The target is 3-oxoacyl-[acyl-carrier protein] reductase from Pseudomonadota, an enzyme of bacterial fatty acid synthesis. The site considered here consists of loops and adjoining helical segments, and the binder is a 114-residue nanobody.

Target sequence: MDLEIQGRVALVTGGGMGVGRAICKRLAEAGVAVAVNDILADRAAAVADEIRAAGGRAEAAPFDITDLAAVQAGTAAIKERLGSIDILVNNAGVVPERRTGEIGLPTFLEMSPAFWEKIVGLNYNGVMNCVYATAPDMVEKKSGKIISVMSDAGRVGEARMAVYSGAKAAILGFTKAIAKELGPHGITVNTISLSAVAHENPIAGFQHLDATPENNETLRKVLRNYPIGQGLGRLARPQDAADTIAFLASERAAYITGQCVGVNGGFVMS

Starting nanobody: DVQLQESGGGLVQAGGSLRLSCAASGSFSDYILLGWWRQAPGKEREFVARISTVKFTKLADSVKGRFTISIDSAENTLALQMNRLKPEDTAVYYCFAGWLFDYWGQGTQVTVSS

Computed backbone of the complex, before any changes:
């Protein structure tokens, strides 16, 4: 299936690792020039280098999505180097690595209120900042694709992640409103909702890429909540999210807007 | 990039005391969770104590009543007061600070002689 996005320009926030890296690589494979955003410049550069080594087009775009002025400056620089942004993927703002035991996240009452604004800023305000900075050019050219990554925590709630859950839920309402405003300009606005995704962090425990039901009891138990995860013997991989995002960014999804697609193995069915 | 630096380790007789300190290149108020872990030779790293910036604390059962964890916001240091030390407390002690990423110090050796 031809996605018909060759030659387009994408900004992927939080593109320096995990799901974000997989999104960047998948869009580049489809011929998209990718601006790899990450707050850590070395991570953004490594992914951009990896894409260029594979024959794709990519540039590192290090900036803090919670700072609107930095986002505006960063998107202007992308326009200079790669061209006007056609595809915005709001992926940054993932919760800190899921941990168990004593390094797990504090409960709501154990958390300093100073972190409320940091969590909301990273997970919700960053989405608004990036849309605000990129949508005017999409409106002018009557074309654009906006996809935001949220979490099933925003749909069902997750203990120790109350502020995060609220911030991710807010993306749903924002998406619907912006889809109605931008649709007349030929712009689609969608979300994907993730649950547990395997990742590369060596202390990830049951979420580590090397965990299997045979070698990890916790993973075996967790997979009971994931119908297709049981059948496949694994959690979602970053590529599972990246494939759906590439489809939503494509001309094959031109009539899909305002929607939330669960890429979650059946964990949450709305 | 955040760097954590432990100090205050050393050799002490059983029953003695040590005070470990951890300094960071950034403010400890930027971390949602702070603490100390330790690793004895041939063993996995194990939990000792944790504290949040709103002063909720937890200690491992093996050190309750002997160890105290605290934050000095003015000096931007995380401290572990270790009293009535036992030979089984011998380990490399690591400072931990977590938010978006987990940061660990280089470790400081504590050796308790019998």
């Amino acid at each position: 299936m031809d996605l018909e996005i060759q030659g387009r320009v994408a900004l992927v926030t939080g593109g320096g690792m995990g799901v974000g890296r997989a999104i960047c690589k998948r869009l580049a494979e489809a011929g998209v020039a990718v601006a790899v955003n990450d707050i850590l410049a070395d991570r953004a550069a490594a992914v951009a280098d990896e894409i260029r080594a594979a024959g794709g087009r990519a540039e590192a775009a290090p900036f803090d999505i919670t700072d609107l002025a930095a986002v505006q400056a960063g998107t202007a620089a992308i326009k200079e180097r790669l061209g006007s942004i056609d595809i915005l993927v709001n992926n940054a703002g993932v919760v800190p690595e899921r941990r168990t035991g004593e390094i797990g996240l504090p409960t709501f009452l154990e958390m300093s209120p100073a972190f409320w604004e940091k969590i909301v800023g990273l997970n919700y305000n960053g989405v608004m900042n990036c849309v605000y900075a990129t949508a005017p050019d999409m409106v002018e050219k009557k074309s654009g694709k906006i996809i935001s990554v949220m979490s099933d925590a925003g749909r069902v709630g997750e203990a120790r992640m109350a502020v995060y859950s609220g911030a991710k839920a807010a993306i749903l309402g924002f998406t619907k409103a912006i889809a109605k405003e931008l649709g007349p300009h030929g712009i689609t606005v969608n979300t994907i909702s993730l649950s547990a995704v395997a990742h590369e962090n060596p202390i990830a425990g049951f979420q580590h890429l090397d965990a299997t039901p045979e070698n990890n009891e916790t993973l075996r138990k967790v997979l009971r909540n994931y119908p297709i995860g049981q059948g496949l013997g694994r959690l979602a991989r970053p590529q599972d999210a990246a494939d759906t995002i590439a489809f939503l960014a494509s001309e094959r999804a031109a009539y899909i807007t305002g929607q939330c697609v669960g890429v979650n193995g059946g964990f949450v069915m709305s | 990039d955040v760097q954590l630096q432990e100090s205050g380790g050393g050799l002490v007789q059983a029953g003695g005391s040590l005070r470990l300190s951890c300094a960071a290149s950034g403010s400890f108020s930027d971390y949602i969770l702070l603490g100390w872990w330790r690793q004895a030779p041939g063993k996995e790293r194990e939990f000792v104590a944790r504290i949040s910036t709103v002063k909720f604390t937890k200690l491992a059962d093996s050190v309750k009543g002997r160890f105290t964890i605290s934050i000095d916001s003015a000096e931007n240091t995380l401290a572990l007061q270790m009293n009535r030390l036992k030979p089984e407390d011998t380990a490399v002690y690591y400072c931990f600070a977590g938010w978006l990423f987990d940061y660990w110090g280089q470790g400081t050796q504590v050796t308790v002689s019998s």

Residues are numbered sequentially along each chain, not by an antibody scheme. All structures and binding outcomes described here are computed, and none has been measured. Each round edits the template, meaning the best design so far. The first template is the starting nanobody, which cannot be placed on the target with confidence.

## Round 1: positions 52 and 102

Ser52 to Ala in CDR2 and Asp102 to Tyr in CDR3 leave predicted affinity about the same. The nanobody loses a small polar group and trades a negative charge for an aromatic ring, but still has no reliable placement. Neither edit is kept.

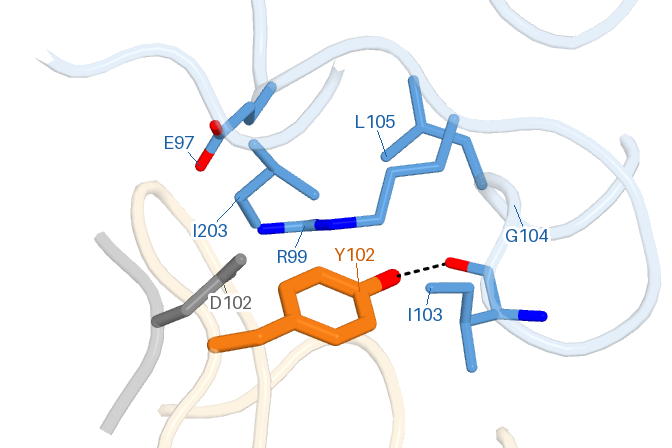
Asp102 to Tyr, with the old side chain in gray, the new one in orange and target residues, including Arg99, Ile103 and Ile203, in blue. In every panel, a dashed line is a polar contact in that particular model; the text goes by what most predictions agree on, which may be fewer bonds.

## Round 2: positions 31, 54 and 99

With Tyr31 to Phe, Val54 to Gly and Trp99 to Tyr, the nanobody is predicted to bind about as well as before. Each CDR has a side chain trimmed, and the binding mode remains uncertain. The template stands.

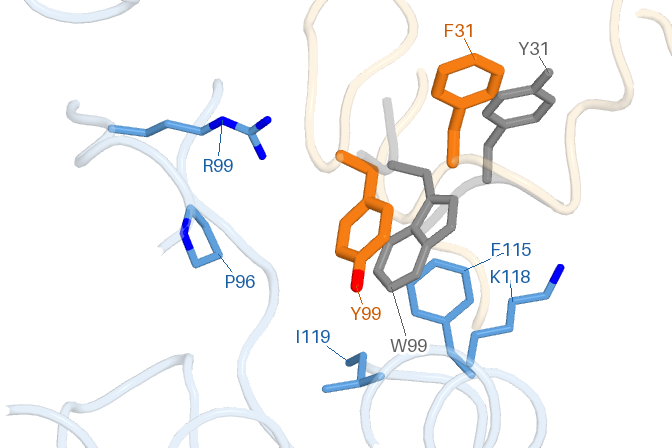
Trp99 to Tyr and Tyr31 to Phe, with target Phe115, Lys118 and Ile119.

## Round 3: positions 31, 50 and 96

Tyr31 to Phe, Arg50 to Leu and Phe96 to Met make no appreciable difference to predicted binding and are dropped. The loops become less polar, but no dependable contacts emerge.

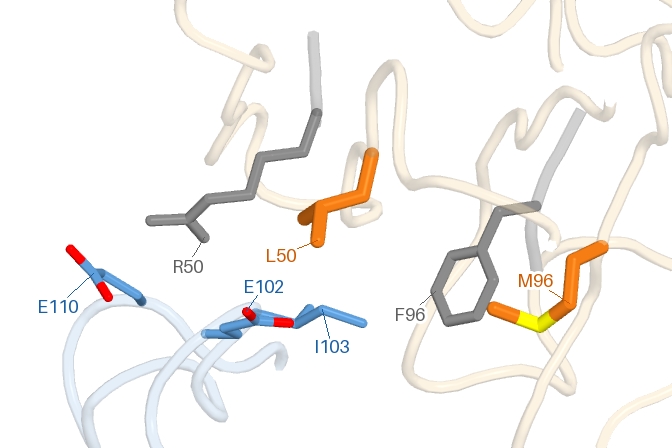
Arg50 to Leu and Phe96 to Met, with target Glu102, Ile103 and Glu110.

## Round 4: positions 32 and 100

After Ile32 to Leu in CDR1 and Leu100 to Val in CDR3, predicted affinity is essentially unchanged. Both exchange one aliphatic side chain for another, and the placement stays unresolved. Neither is retained.

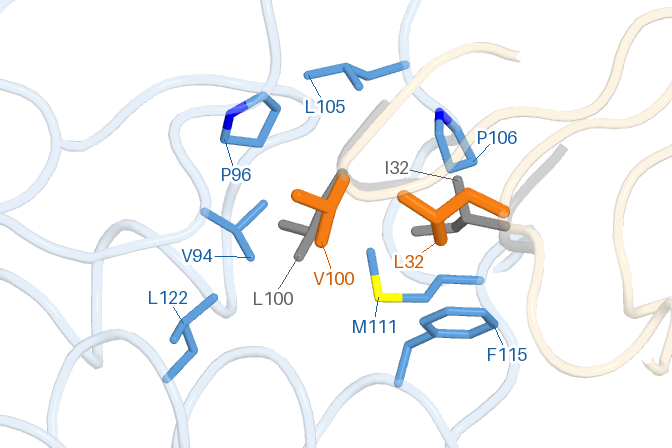
Ile32 to Leu and Leu100 to Val, with target Val94, Pro106, Met111 and Phe115.

## Round 5: positions 32 and 100 again

Ile32 to Leu, now paired with Leu100 to Ile, gives a predicted binder on a par with the template. This time contacts can be read: Leu32 rests against target Pro106, Met111 and Phe115, and Ile100 against target Leu122. These hydrophobic pairings are plausible, yet bring no predicted gain, and the edits are set aside.

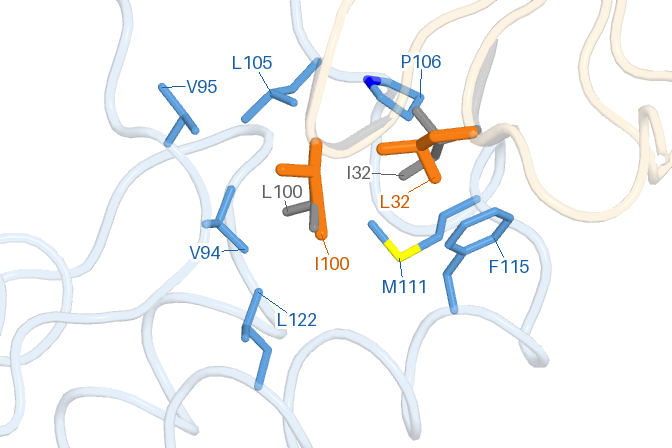
Ile32 to Leu and Leu100 to Ile, with target Pro106, Met111, Phe115 and Leu122.

## Round 6: positions 29, 52 and 56

Ser29 to Phe, Ser52 to Arg and Phe56 to Leu are predicted neither to strengthen nor to weaken binding. With larger side chains in place of both serines, the orientation is as uncertain as in the starting nanobody, which remains the template.

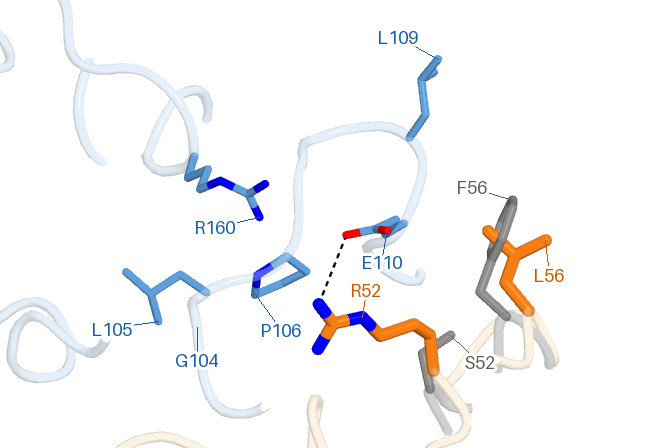
Ser52 to Arg and Phe56 to Leu, with target Pro106, Glu110 and Arg160.

## Round 7: positions 53 and 54

Thr53 to Asp and Val54 to Ala, both in CDR2, are predicted to strengthen binding. The nanobody now takes up a defined position. Asp53 hydrogen-bonds to the backbone and side chain of target Ser112 and lies against target Phe115, while Ala54 fits beside target Met111 and Ser112. A short carboxylate is a good acceptor for a backbone NH and a nearby hydroxyl, and the smaller alanine may let the loop approach. Their contributions cannot be separated, and both enter the template.

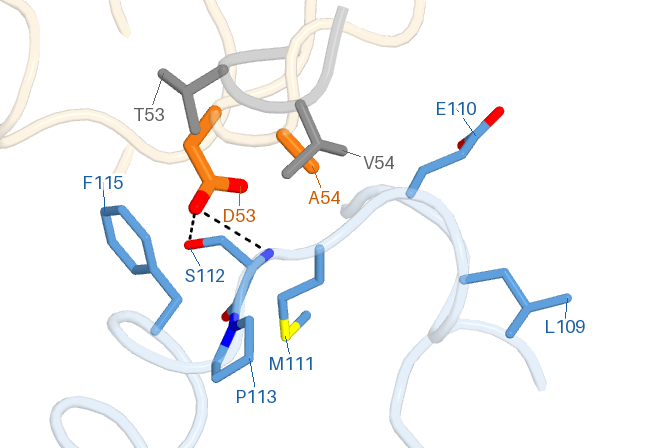
Thr53 to Asp and Val54 to Ala, with target Met111, Ser112 and Phe115.

## Round 8: positions 52 and 98

With Ser52 to Thr and Gly98 to Met, predicted affinity increases. Thr52 preserves the serine's contacts with target Pro106 and Glu110, including a hydrogen bond to the Glu110 backbone. In CDR3, where glycine had no consistent partner, Met98 reaches target Arg99 and Leu105. The added packing may outweigh the loss of a salt bridge between binder Arg50 and target Glu110, though either edit could be responsible. Both are carried forward.

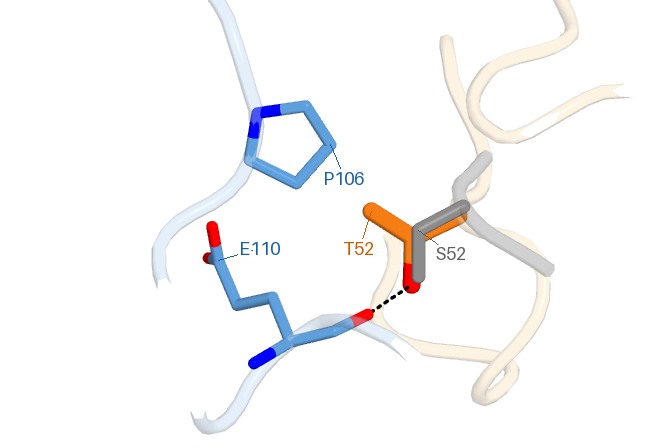
Ser52 to Thr, with target Pro106 and Glu110.

## Round 9: positions 32 and 96

Ile32 to Arg and Phe96 to Trp yield a poorer predicted binder. Arg32 still meets target Met111 and Phe115 but loses Pro106, and Trp96 gives up the phenylalanine's contact with target Ile103. Binder Trp37 and Arg50 also let go of target Glu102, with Arg50 bonding to the Ile103 backbone instead. A charge on a hydrophobic patch, an oversized ring or both may shift the fit. The edits are discarded.

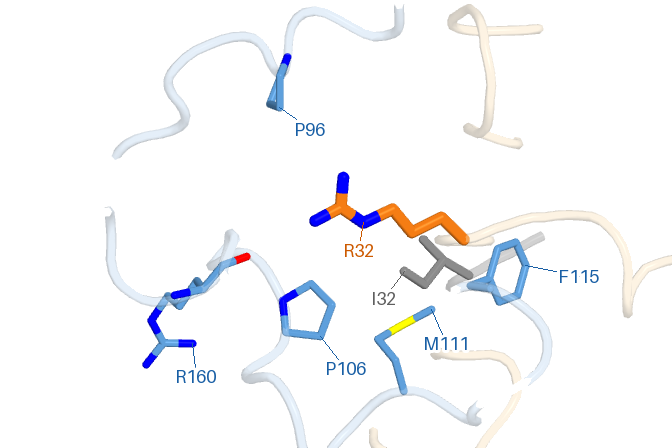
Ile32 to Arg, with target Pro106, Met111 and Phe115.

## Round 10: positions 54 and 100

The design with Ala54 to Gly and Leu100 to Ser is predicted to bind far more weakly. Gly54 loses target Met111 and Ser112, and Ser100 only grazes target Val94, where leucine sat firmly. The hydrogen bond from binder Asp53 to the Ser112 side chain also goes, as does the packing of binder Thr52 and Trp37 against target Glu110 and Glu102, respectively. Removing nonpolar surface from both loops probably loosens the wider interface, and the template is retained.

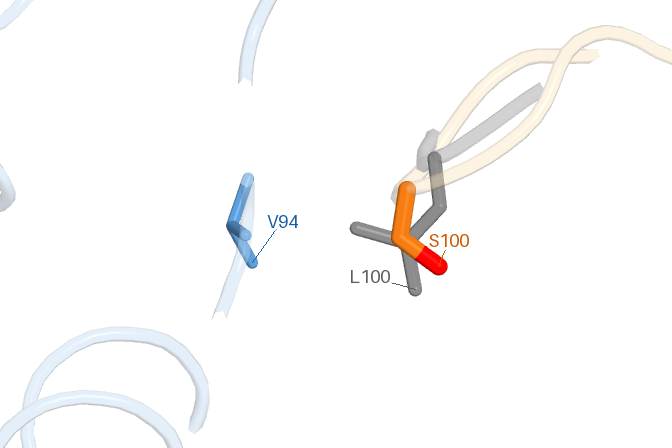
Leu100 to Ser, with target Val94.

## Round 11: positions 30 and 101

Asp30 to Tyr and Phe101 to Asn leave predicted affinity roughly level. A salt bridge to target Lys118 gives way to light contact with Phe115 and Lys118. Asn101 merely brushes target Arg99, whereas phenylalanine lay against target Met17 and Arg43. Neither original interaction appears essential, but the edits are not adopted.

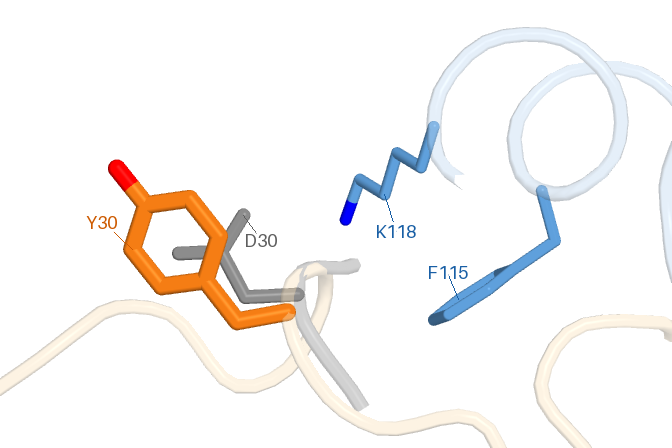
Asp30 to Tyr, with target Phe115 and Lys118.

## Round 12: positions 29 and 53

Ser29 to Thr and Asp53 to Leu are predicted to weaken binding. Position 29 stays at the fringe of target Phe115 and Lys118. Leu53 cannot make the aspartate's hydrogen bonds to target Ser112, and neighboring Ala54 loses target Met111. The missing bonds are the likelier cause, and a restored salt bridge from binder Arg50 to target Glu110 does not compensate. Both edits are dropped.

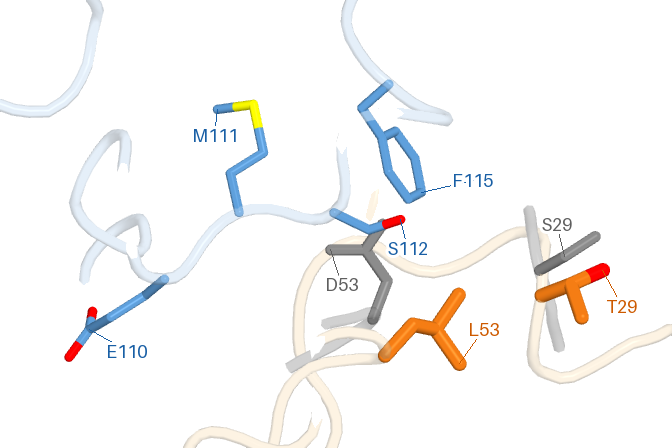
Asp53 to Leu and Ser29 to Thr, with target Met111, Ser112 and Phe115.

## Round 13: positions 98 and 102

Met98 to Ile and Asp102 to Phe produce a comparable predicted binder. Ile98 leaves target Arg99 and Leu105 and only skims Thr100 and Ile103. Phe102 replaces a salt bridge to target Arg99 with packing against Thr100, Ile103 and Ile203. The ring's new contacts may offset the losses, although contacts elsewhere shift too. The template is unchanged.

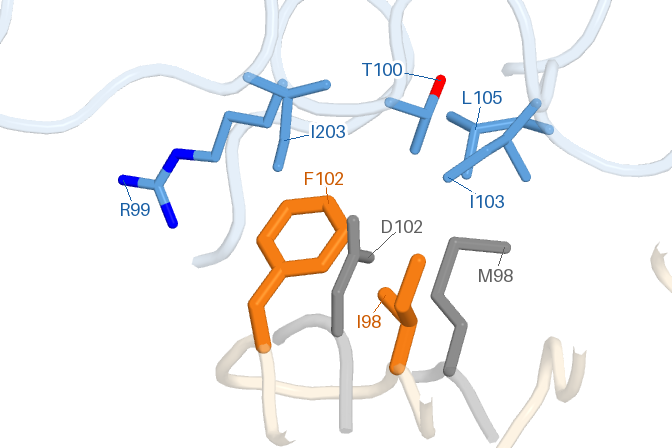
Asp102 to Phe and Met98 to Ile, with target Arg99, Thr100, Ile103 and Ile203.

## Round 14: positions 33 and 34

Following Leu33 to Val and Leu34 to Met in CDR1, predicted affinity holds steady. Position 33 moves from target Ile103 to Pro106, swapping one nonpolar partner for another, and position 34 has no stable target contact in either form. Binder Arg50 regains its salt bridge to target Glu110 without evident benefit. Neither edit is kept.

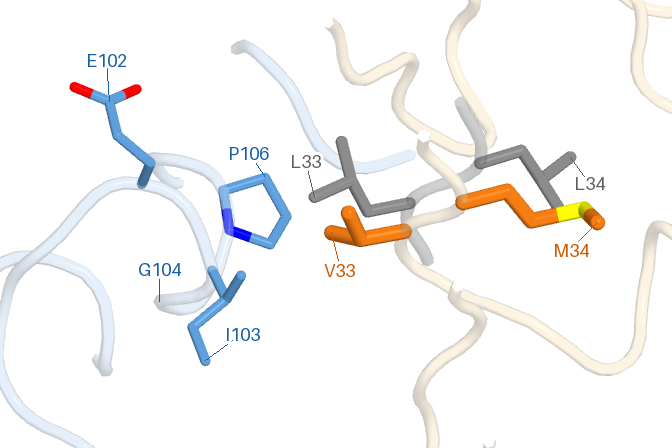
Leu33 to Val and Leu34 to Met, with target Ile103 and Pro106.

## Round 15: positions 52 and 53

With Thr52 to Asn and Asp53 to Gln, predicted affinity decreases sharply. In the template these residues hydrogen-bond to target Glu110 and Ser112, whereas the variant can no longer be placed reliably. Both amides can form hydrogen bonds, which suggests that shape, length or charge matters here beyond polarity. The edits are rejected.

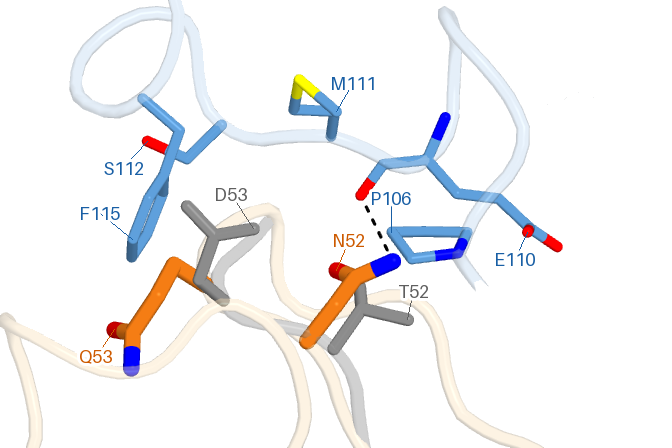
Thr52 to Asn and Asp53 to Gln, with target Pro106, Glu110 and Ser112.

## Round 16: positions 53 and 100

The variant carrying Asp53 to Glu and Leu100 to Phe is predicted to bind worse. Glu53 keeps the charge and the hydrogen bond to the side chain of target Ser112, but loses the bond to its backbone. Phe100 adds target Leu122 to the Val94 contact, while the binder loses contacts with target Glu102 and Ile103. Glutamate may be too long, or the ring may displace the nanobody. The template stands.

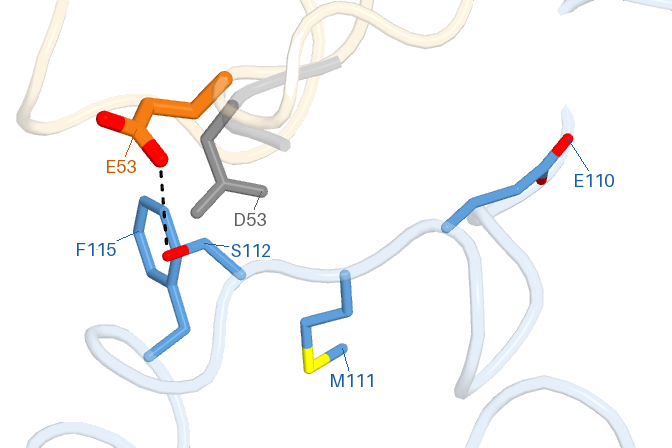
Asp53 to Glu, with target Ser112 and Phe115.

## Round 17: positions 31, 56 and 101

With Tyr31 to Gln, Phe56 to Val and Phe101 to Lys, the nanobody is predicted to bind more tightly. Position 31 remains in marginal contact with target Phe115, and position 56 still sits against target Glu110. Lys101 leaves target Met17 and Arg43 and finds no lasting partner. Binder Arg50 recovers its salt bridge to Glu110, but it also does so in poorer predicted binders, so the contacts do not clearly explain the gain. All three edits are kept.

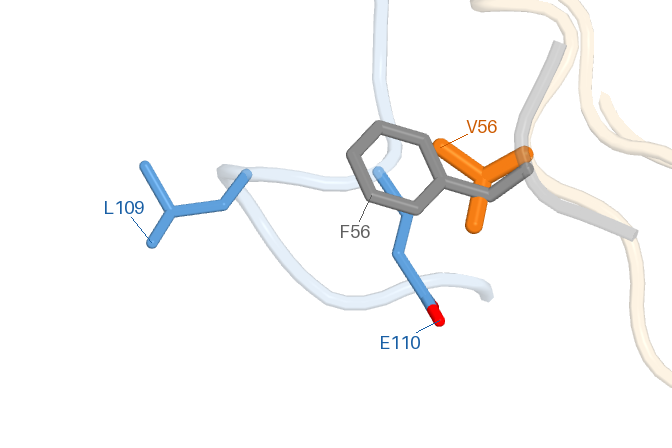
Phe56 to Val, with target Leu109 and Glu110.

## The resulting design

The round 17 design is the best overall and is predicted to bind far better than the start, with moderate confidence in its modelled interface. It carries Gln31, Thr52, Asp53, Ala54, Val56, Met98 and Lys101.

Final nanobody: DVQLQESGGGLVQAGGSLRLSCAASGSFSDQILLGWWRQAPGKEREFVARITDAKVTKLADSVKGRFTISIDSAENTLALQMNRLKPEDTAVYYCFAMWLKDYWGQGTQVTVSS

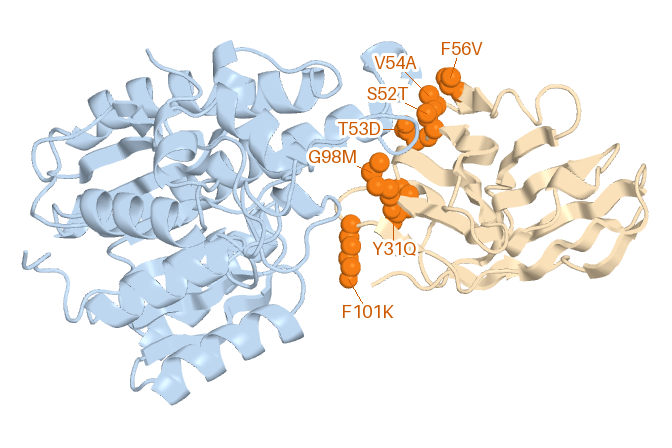
The final complex, with the target in pale blue, the binder in pale orange and side chains that differ from the start as orange spheres.

The predictions favor a compact CDR2 against target residues Glu110 to Ser112: a small hydroxyl-bearing residue at 52, aspartate at 53 to bond with both the backbone and side chain of Ser112, and alanine at 54. They also favor nonpolar packing, with binder Ile32 on target Pro106, Met111 and Phe115, binder Phe96 on target Ile103, binder Trp99 on target Phe115 and Ile119, and binder Leu100 on target Val94. Binder Met98 covers target Leu105, while framework Trp37, Phe47 and Trp104, with Arg50 and Lys58 of CDR2, hold the target loop around Glu102 and Ile103. The salt bridges from binder Asp30 and Asp102 appear replaceable, and position 101 need not be aromatic.

Because the edits come in groups, the cautions are inferences. The predictions argue against a longer or nonpolar residue at 53, asparagine at 52, glycine at 54, arginine at 32, tryptophan at 96, and a small polar or bulky aromatic side chain at 100.